# Design review: nanobody mutants against a DUF1858 domain protein

The target is a DUF1858 domain-containing protein from Paenibacillus.

Target sequence, numbered from its first residue: MNKTLDLTKTVFDLCATDPEIIRIMQSLGFEQIANPVLLNTAGRIMTIPRGAKARGIDMDVIMDTFEREGYHVIGKEGNRNE

Starting nanobody, the first template, numbered the same way: QVQLVETGGGLVQPGGSLRLSCTASGFTIINKGLTWYRQAPGKQRELVAVINKAENNKNYTDSVRGRFTISRDNTKNMVYLQMNSLKPEDTAVYYCNVARVKSWGQGTQVTVSS

The structures and the outcomes below were all computed, and no experiment has yet checked any of them.

1. The first mutant carried isoleucine in place of Leu34, in the binder's CDR1, and was predicted to leave binding about unchanged. The template stayed as it was. Leu34 had no steady contact with the target, and the model gave no reliable placement for the isoleucine. Both side chains are nonpolar and of equal size, which probably explains why so little changed.

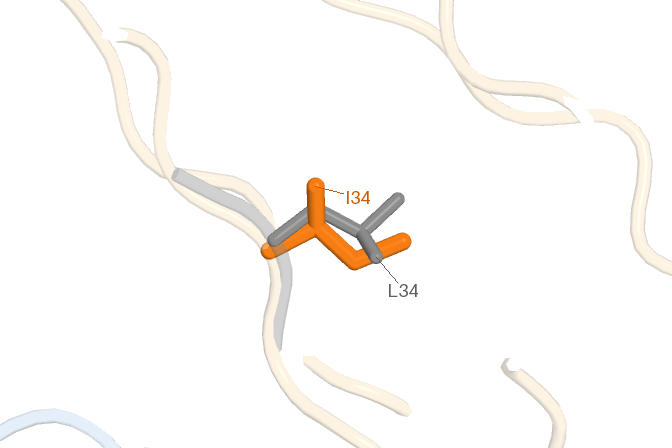
Isoleucine (orange) in place of the binder's Leu34 (gray), with no target residue close enough to be drawn in blue. These views use one predicted model apiece and draw its polar contacts as dashes; the text goes by what most predictions agree on, which may be fewer bonds.

2. Aspartate in place of Gly33, also in CDR1, was predicted to impair binding, so the template was kept. Gly33 made only slight contact with the target's Asp58 and Val61. The aspartate could not be placed with confidence, so its new contacts are unknown. A likely reason for the loss is size: glycine has no side chain, and any replacement must find room beside the target.

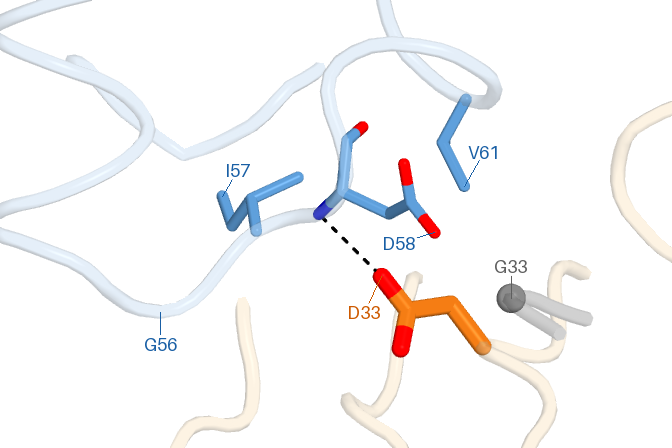
Aspartate in place of the binder's Gly33, near the target's Gly56, Ile57, Asp58 and Val61.

3. The next mutation, tyrosine in place of Asn59 in CDR2, was predicted to impair binding and was not carried forward. In the template, Asn59 lay against the target's Leu28 and Gly29. The model did not settle on a position for the tyrosine. It is much bulkier than asparagine, and may not have fitted where the smaller side chain did.

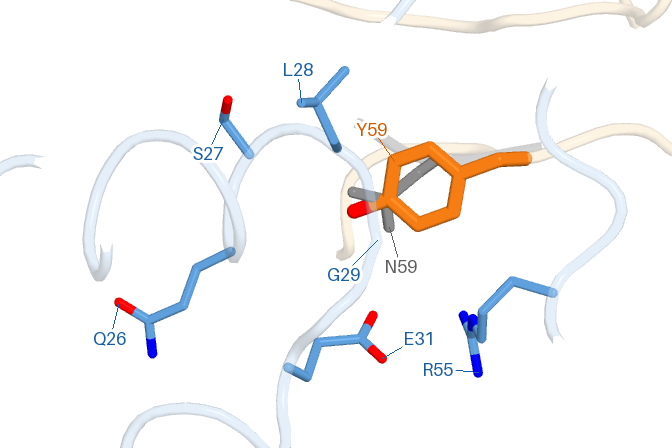
Tyrosine in place of the binder's Asn59, near the target's Gln26, Ser27, Leu28, Gly29, Glu31 and Arg55.

4. Position 33 was tested again, with glutamine in place of Gly33. This mutant too was predicted to impair binding, and the template was unchanged. The slight contact with the target's Asp58 and Val61 was the same starting point, and again the new side chain had no dependable placement. Glutamine is uncharged, so negative charge alone cannot account for the losses here; added bulk remains the simpler inference.

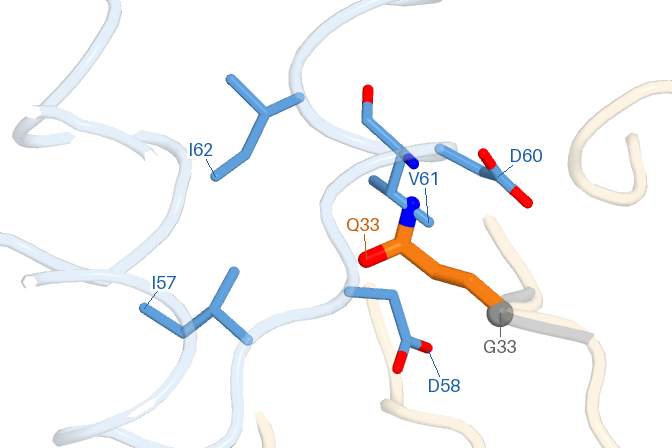
Glutamine in place of the binder's Gly33, laid onto the earlier design's pose, near the target's Ile57, Asp58, Asp60, Val61 and Ile62.

5. Two mutations came together: serine in place of Asn52 in CDR2 and phenylalanine in place of Ala99 in CDR3. The pair was predicted to impair binding, and the template stood. Asn52 had used its side chain to hydrogen-bond to the backbone of the target's Gly56, while Ala99 rested on Asp60 and Val61. Neither replacement was placed reliably. Phenylalanine is far larger than alanine and may have crowded that surface, but the pair does not show which mutation did the harm.

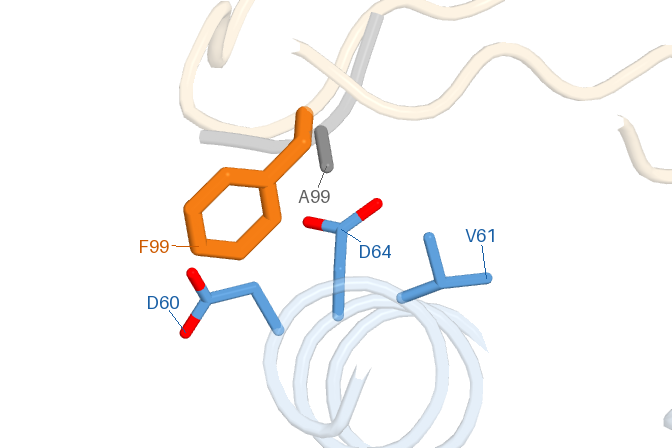
Phenylalanine in place of the binder's Ala99, near the target's Asp60, Val61 and Asp64.

6. Another double mutant had aspartate in place of Gly33 and glycine in place of Arg100, in CDR3. It was predicted to impair binding and was set aside. Arg100 had lain against the target's Asp60 and formed a hydrogen bond from its own backbone to Asp64. Neither new residue had a trustworthy pose. Since aspartate at position 33 was already predicted to be harmful alone, this result says little about the loss of the arginine.

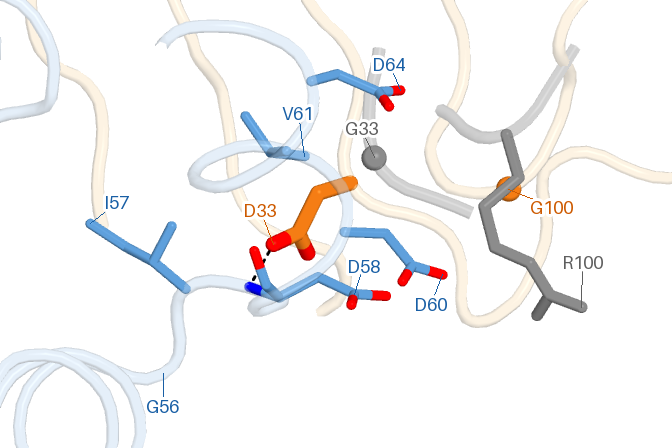
Aspartate in place of the binder's Gly33 and glycine in place of its Arg100, near the target's Gly56, Ile57, Asp58, Asp60, Val61 and Asp64.

7. Arginine in place of Lys53, in CDR2, was predicted to make no real difference to binding, and the template was retained. Lys53 touched the target's Asp58 and hydrogen-bonded to it through its backbone. The arginine kept both contacts and added salt bridges with Asp58 and Asp60. Elsewhere, however, the binder's framework residue Arg65 lost its salt bridge with the target's Glu31. The charge pairs gained and lost may have roughly cancelled.

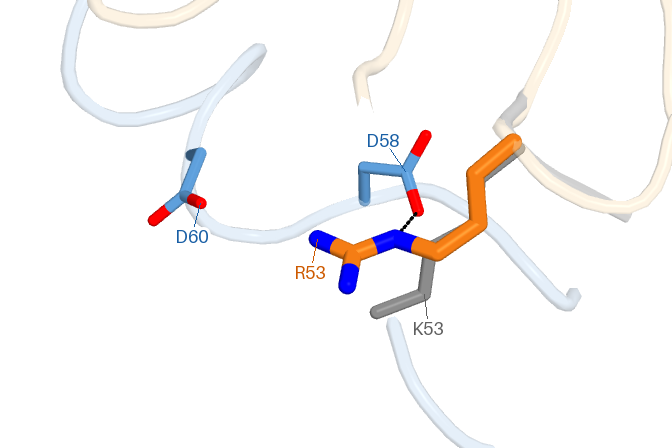
Arginine in place of the binder's Lys53, near the target's Asp58 and Asp60.

8. Valine in place of Ala99 left predicted binding about level, and the template did not change. Ala99 already rested on the target's Asp60 and Val61; the slightly larger valine kept those contacts and reached Asp64. At the same time, the neighbouring Arg100 no longer lay against Asp60. The small gain in nonpolar contact was probably offset by that loss.

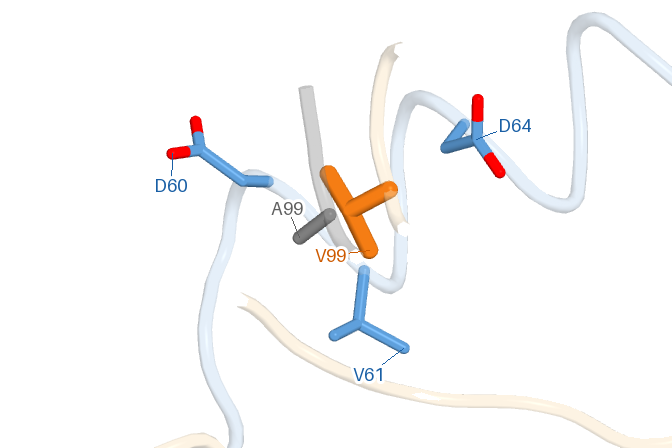
Valine in place of the binder's Ala99, near the target's Asp60, Val61 and Asp64.

9. This mutant combined asparagine in place of Thr35, in CDR1, with valine in place of Asn59. The combination was predicted to impair binding and went no further. Thr35 had only grazed the target's Val61, whereas Asn59 sat against Leu28 and Gly29. Neither new side chain was modelled with confidence. Valine lacks the polar group of asparagine, which may have mattered at position 59, though the two mutations cannot be separated.

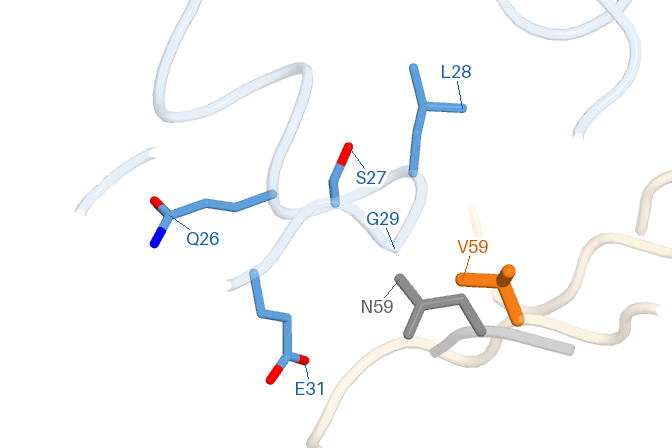
Valine in place of the binder's Asn59, near the target's Gln26, Ser27, Leu28, Gly29 and Glu31.

10. With valine in place of Ile51, in CDR2, predicted binding was about the same, and the template remained in use. Ile51 made only marginal contact with the target's Asp58, and the valine had no settled pose. The two side chains are both nonpolar and differ little in size, so a near-neutral result is unsurprising.

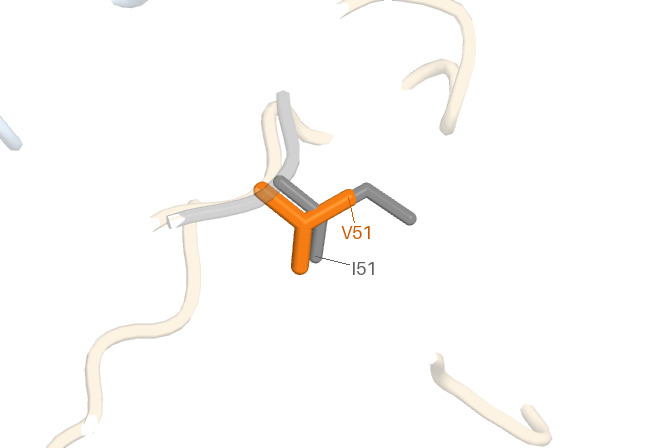
Valine in place of the binder's Ile51, with no target residue close enough to be drawn.

11. Proline in place of Gly33 was predicted to impair binding, leaving the template as before. The glycine's light contact with the target's Asp58 and Val61 gave way to a residue the model could not place reliably. Aspartate, glutamine and proline differ in charge and polarity but are all larger than glycine, which strengthens the inference that this position has little room to spare.

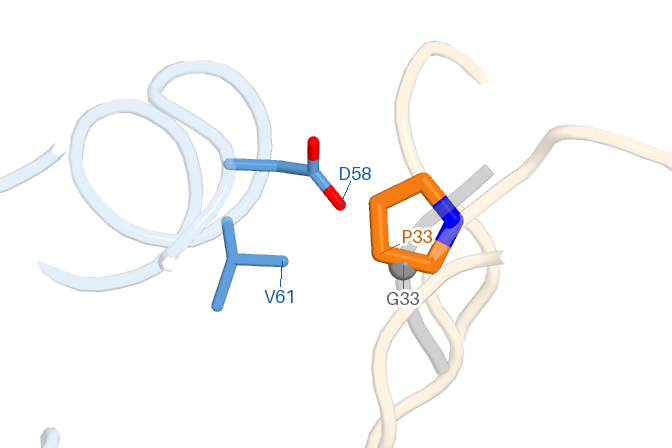
Proline in place of the binder's Gly33, near the target's Asp58 and Val61.

12. Lysine in place of Asn57, in CDR2, was paired with isoleucine in place of Ala99. Together they were predicted to impair binding, and the template was kept. Asn57 had hydrogen-bonded through its side chain to the backbone of the target's Arg55; Ala99 had rested on Asp60 and Val61. Both replacements lacked a dependable pose. Lysine would bring positive charge close to Arg55, a possible source of repulsion, but the isoleucine may equally have contributed.

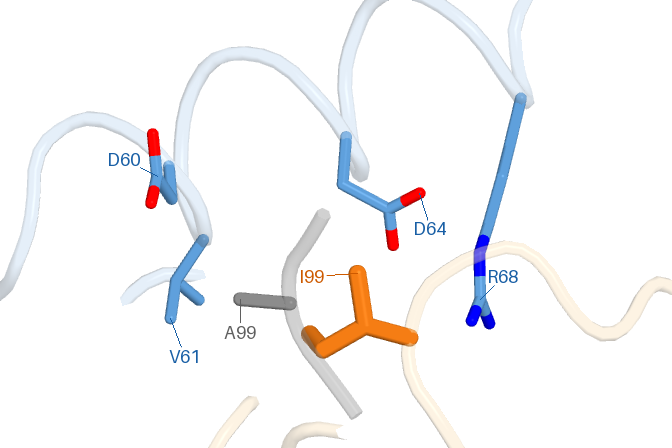
Isoleucine in place of the binder's Ala99, near the target's Asp60, Val61, Asp64 and Arg68.

13. Leucine in place of Asn52 was predicted to impair binding and was not adopted. The template's asparagine made a side-chain hydrogen bond to the backbone of the target's Gly56. Leucine's side chain cannot form hydrogen bonds, so that link was necessarily given up, which is the likeliest reason for the loss. The model offered no reliable view of what the leucine did instead.

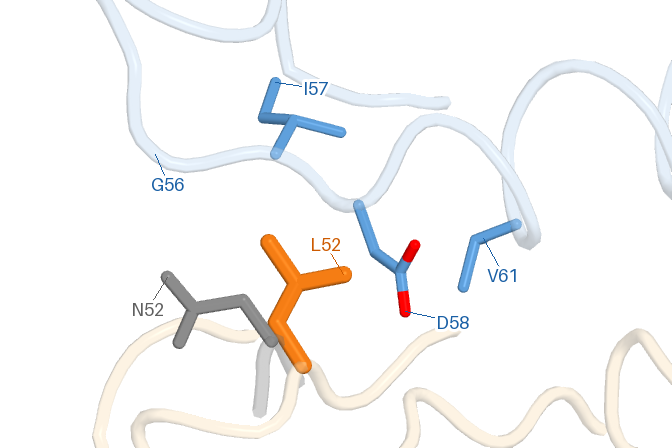
Leucine in place of the binder's Asn52, near the target's Gly56, Ile57, Asp58 and Val61.

14. Asparagine in place of Lys32, in CDR1, was combined with proline in place of Ala99. This double mutant was predicted to improve binding and became the new template. Residue 32 only skimmed the target's Asp58 before and after. Proline kept alanine's contacts with Asp60 and Val61 and added Asp64. Arg100 lost its contacts with Asp60 and Asp64, but Lys102 gained a salt bridge with Asp64, Val98 a backbone hydrogen bond to Arg68, and Leu47 a contact with Leu28. These gains may outweigh the losses; the share due to each mutation is unknown.

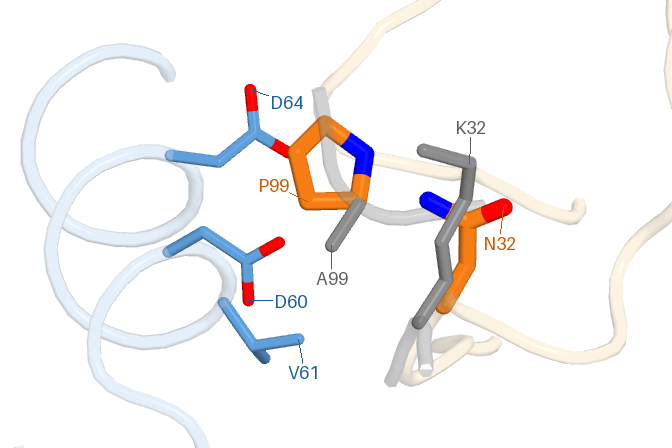
Proline in place of the binder's Ala99 and asparagine in place of its Lys32, near the target's Asp60, Val61 and Asp64.

15. Tyrosine in place of Asn52 was predicted to improve binding by a large margin, and this mutant took over as the template. The asparagine's hydrogen bond to the backbone of the target's Gly56 was replaced by one from tyrosine to the backbone of Leu28, and the new side chain also covered Ile57, Asp58 and Val61. Nearby, the side chain of Asn57 now bonded to the backbone of Gly56, and that of Asn59 to the backbones of Gln26 and Ser27. Only Leu47's contact with Leu28 was lost. Tyrosine probably suits this spot because it joins a broad aromatic surface to a polar group.

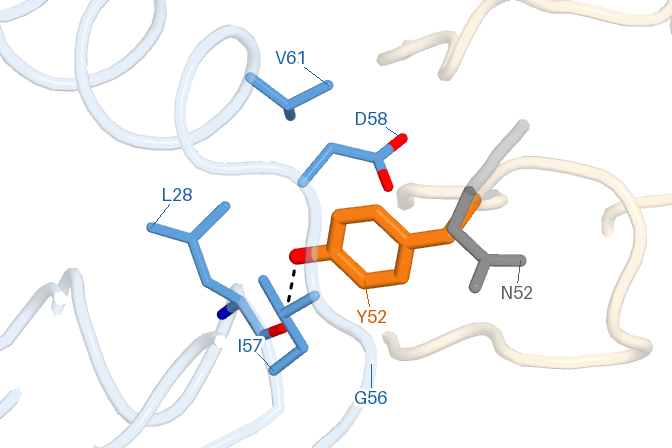
Tyrosine in place of the binder's Asn52, near the target's Leu28, Gly56, Ile57, Asp58 and Val61.

16. Leucine in place of Asn97, in CDR3, was predicted to improve binding, and it was carried forward into the template. Asn97 had both touched the target's Arg68 and hydrogen-bonded to it. Leucine kept the touch but not the bond. Meanwhile the binder's Tyr37, in the framework, moved from lying against Arg68 to hydrogen-bonding with Glu69. Nonpolar contact with the carbon chain of Arg68 may be worth more here than the lost bond.

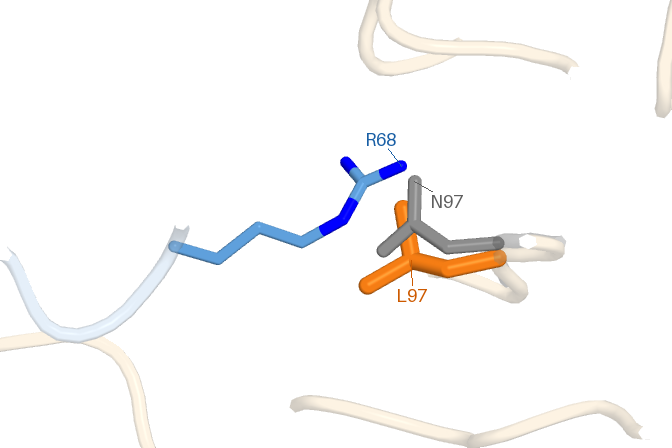
Leucine in place of the binder's Asn97, near the target's Arg68.

17. Tyrosine in place of Thr35 and arginine in place of Ala54, in CDR2, were tried together. The pair was predicted to impair binding severely, and the template was left alone. Thr35 had brushed the target's Val61 and Thr65, and Ala54 had brushed Gly56. Neither large replacement could be placed with confidence. Both add considerable bulk where small residues had sat close to the target, a plausible cause, but the blame cannot be divided.

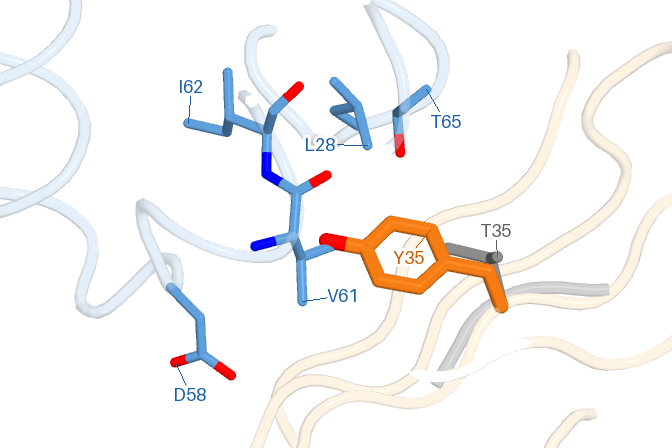
Tyrosine in place of the binder's Thr35, laid onto the earlier design's pose, near the target's Leu28, Asp58, Val61, Ile62 and Thr65.

18. Tryptophan in place of Tyr52 was also predicted to impair binding severely, so the template kept its tyrosine. The tryptophan preserved the hydrogen bond to the backbone of the target's Leu28 and the contacts with Leu28, Ile57, Asp58 and Val61, and even added Ile62. But Lys53 lost its backbone hydrogen bond to Asp58, and Asn57 its bond to the backbone of Gly56. The larger ring system may have disturbed these neighbours, though the contacts alone hardly explain so large a drop.

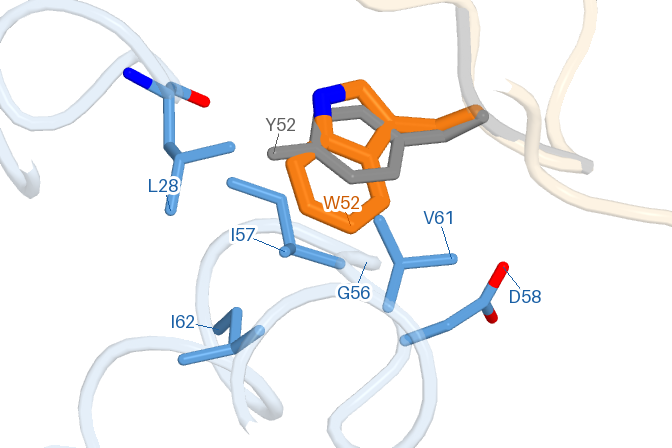
Tryptophan in place of the binder's Tyr52, near the target's Leu28, Gly56, Ile57, Asp58, Val61 and Ile62.

The best design overall was the template formed in the sixteenth trial, with asparagine at 32, tyrosine at 52, leucine at 97 and proline at 99. It was predicted to bind far better than the starting nanobody, though its modelled interface carries only moderate confidence.

Final sequence: QVQLVETGGGLVQPGGSLRLSCTASGFTIINNGLTWYRQAPGKQRELVAVIYKAENNKNYTDSVRGRFTISRDNTKNMVYLQMNSLKPEDTAVYYCLVPRVKSWGQGTQVTVSS

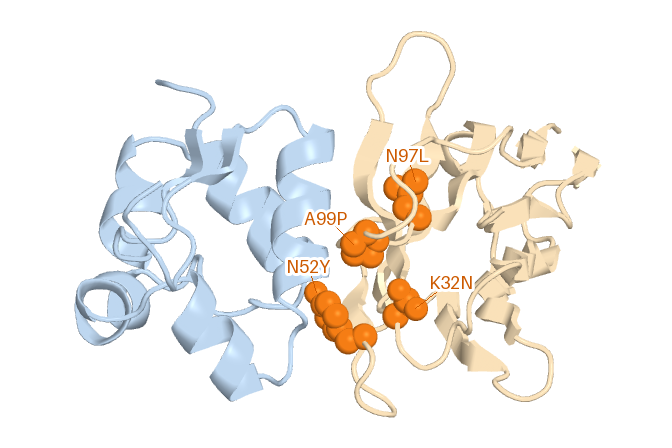
The whole final complex, with the target in pale blue, the binder in pale orange, and the side chains that differ from the start as orange spheres.

**What this target wants from a binder**

The predictions favor a CDR2 built around position 52, where tyrosine both covers the target's Leu28, Ile57, Asp58 and Val61 and hydrogen-bonds to the backbone of Leu28. Leucine lacked that polar group, and tryptophan upset its neighbours; both were predicted to be worse. Serine also fared badly, but only alongside another mutation. Asparagines at 57 and 59 are worth keeping, since their side chains reach the target's exposed backbone from Gln26 to Ser27 and from Arg55 to Gly56. Tyrosine at 59 was predicted to be harmful alone; lysine at 57 and valine at 59 appeared only in losing pairs. At 53, lysine and arginine were predicted to be about equal.

In CDR3, the predictions favor leucine at 97 against the target's Arg68, and a compact nonpolar residue at 99 beside Asp60, Val61 and Asp64. Proline was part of an improved pair, valine was neutral, and phenylalanine and isoleucine appeared only in losing pairs. Lysine at 102 suits the acidic residues Asp64 and Glu67, as arginine at 65 suits Glu31, although neither position was mutated.

The clearest thing to avoid is any side chain at position 33: every replacement for glycine was predicted to impair binding. Large residues at 35 and 54 also look risky, though they were tested only together. Conservative nonpolar changes at 34 and 51 were predicted to matter little, so effort is better spent on the positions that meet the target directly.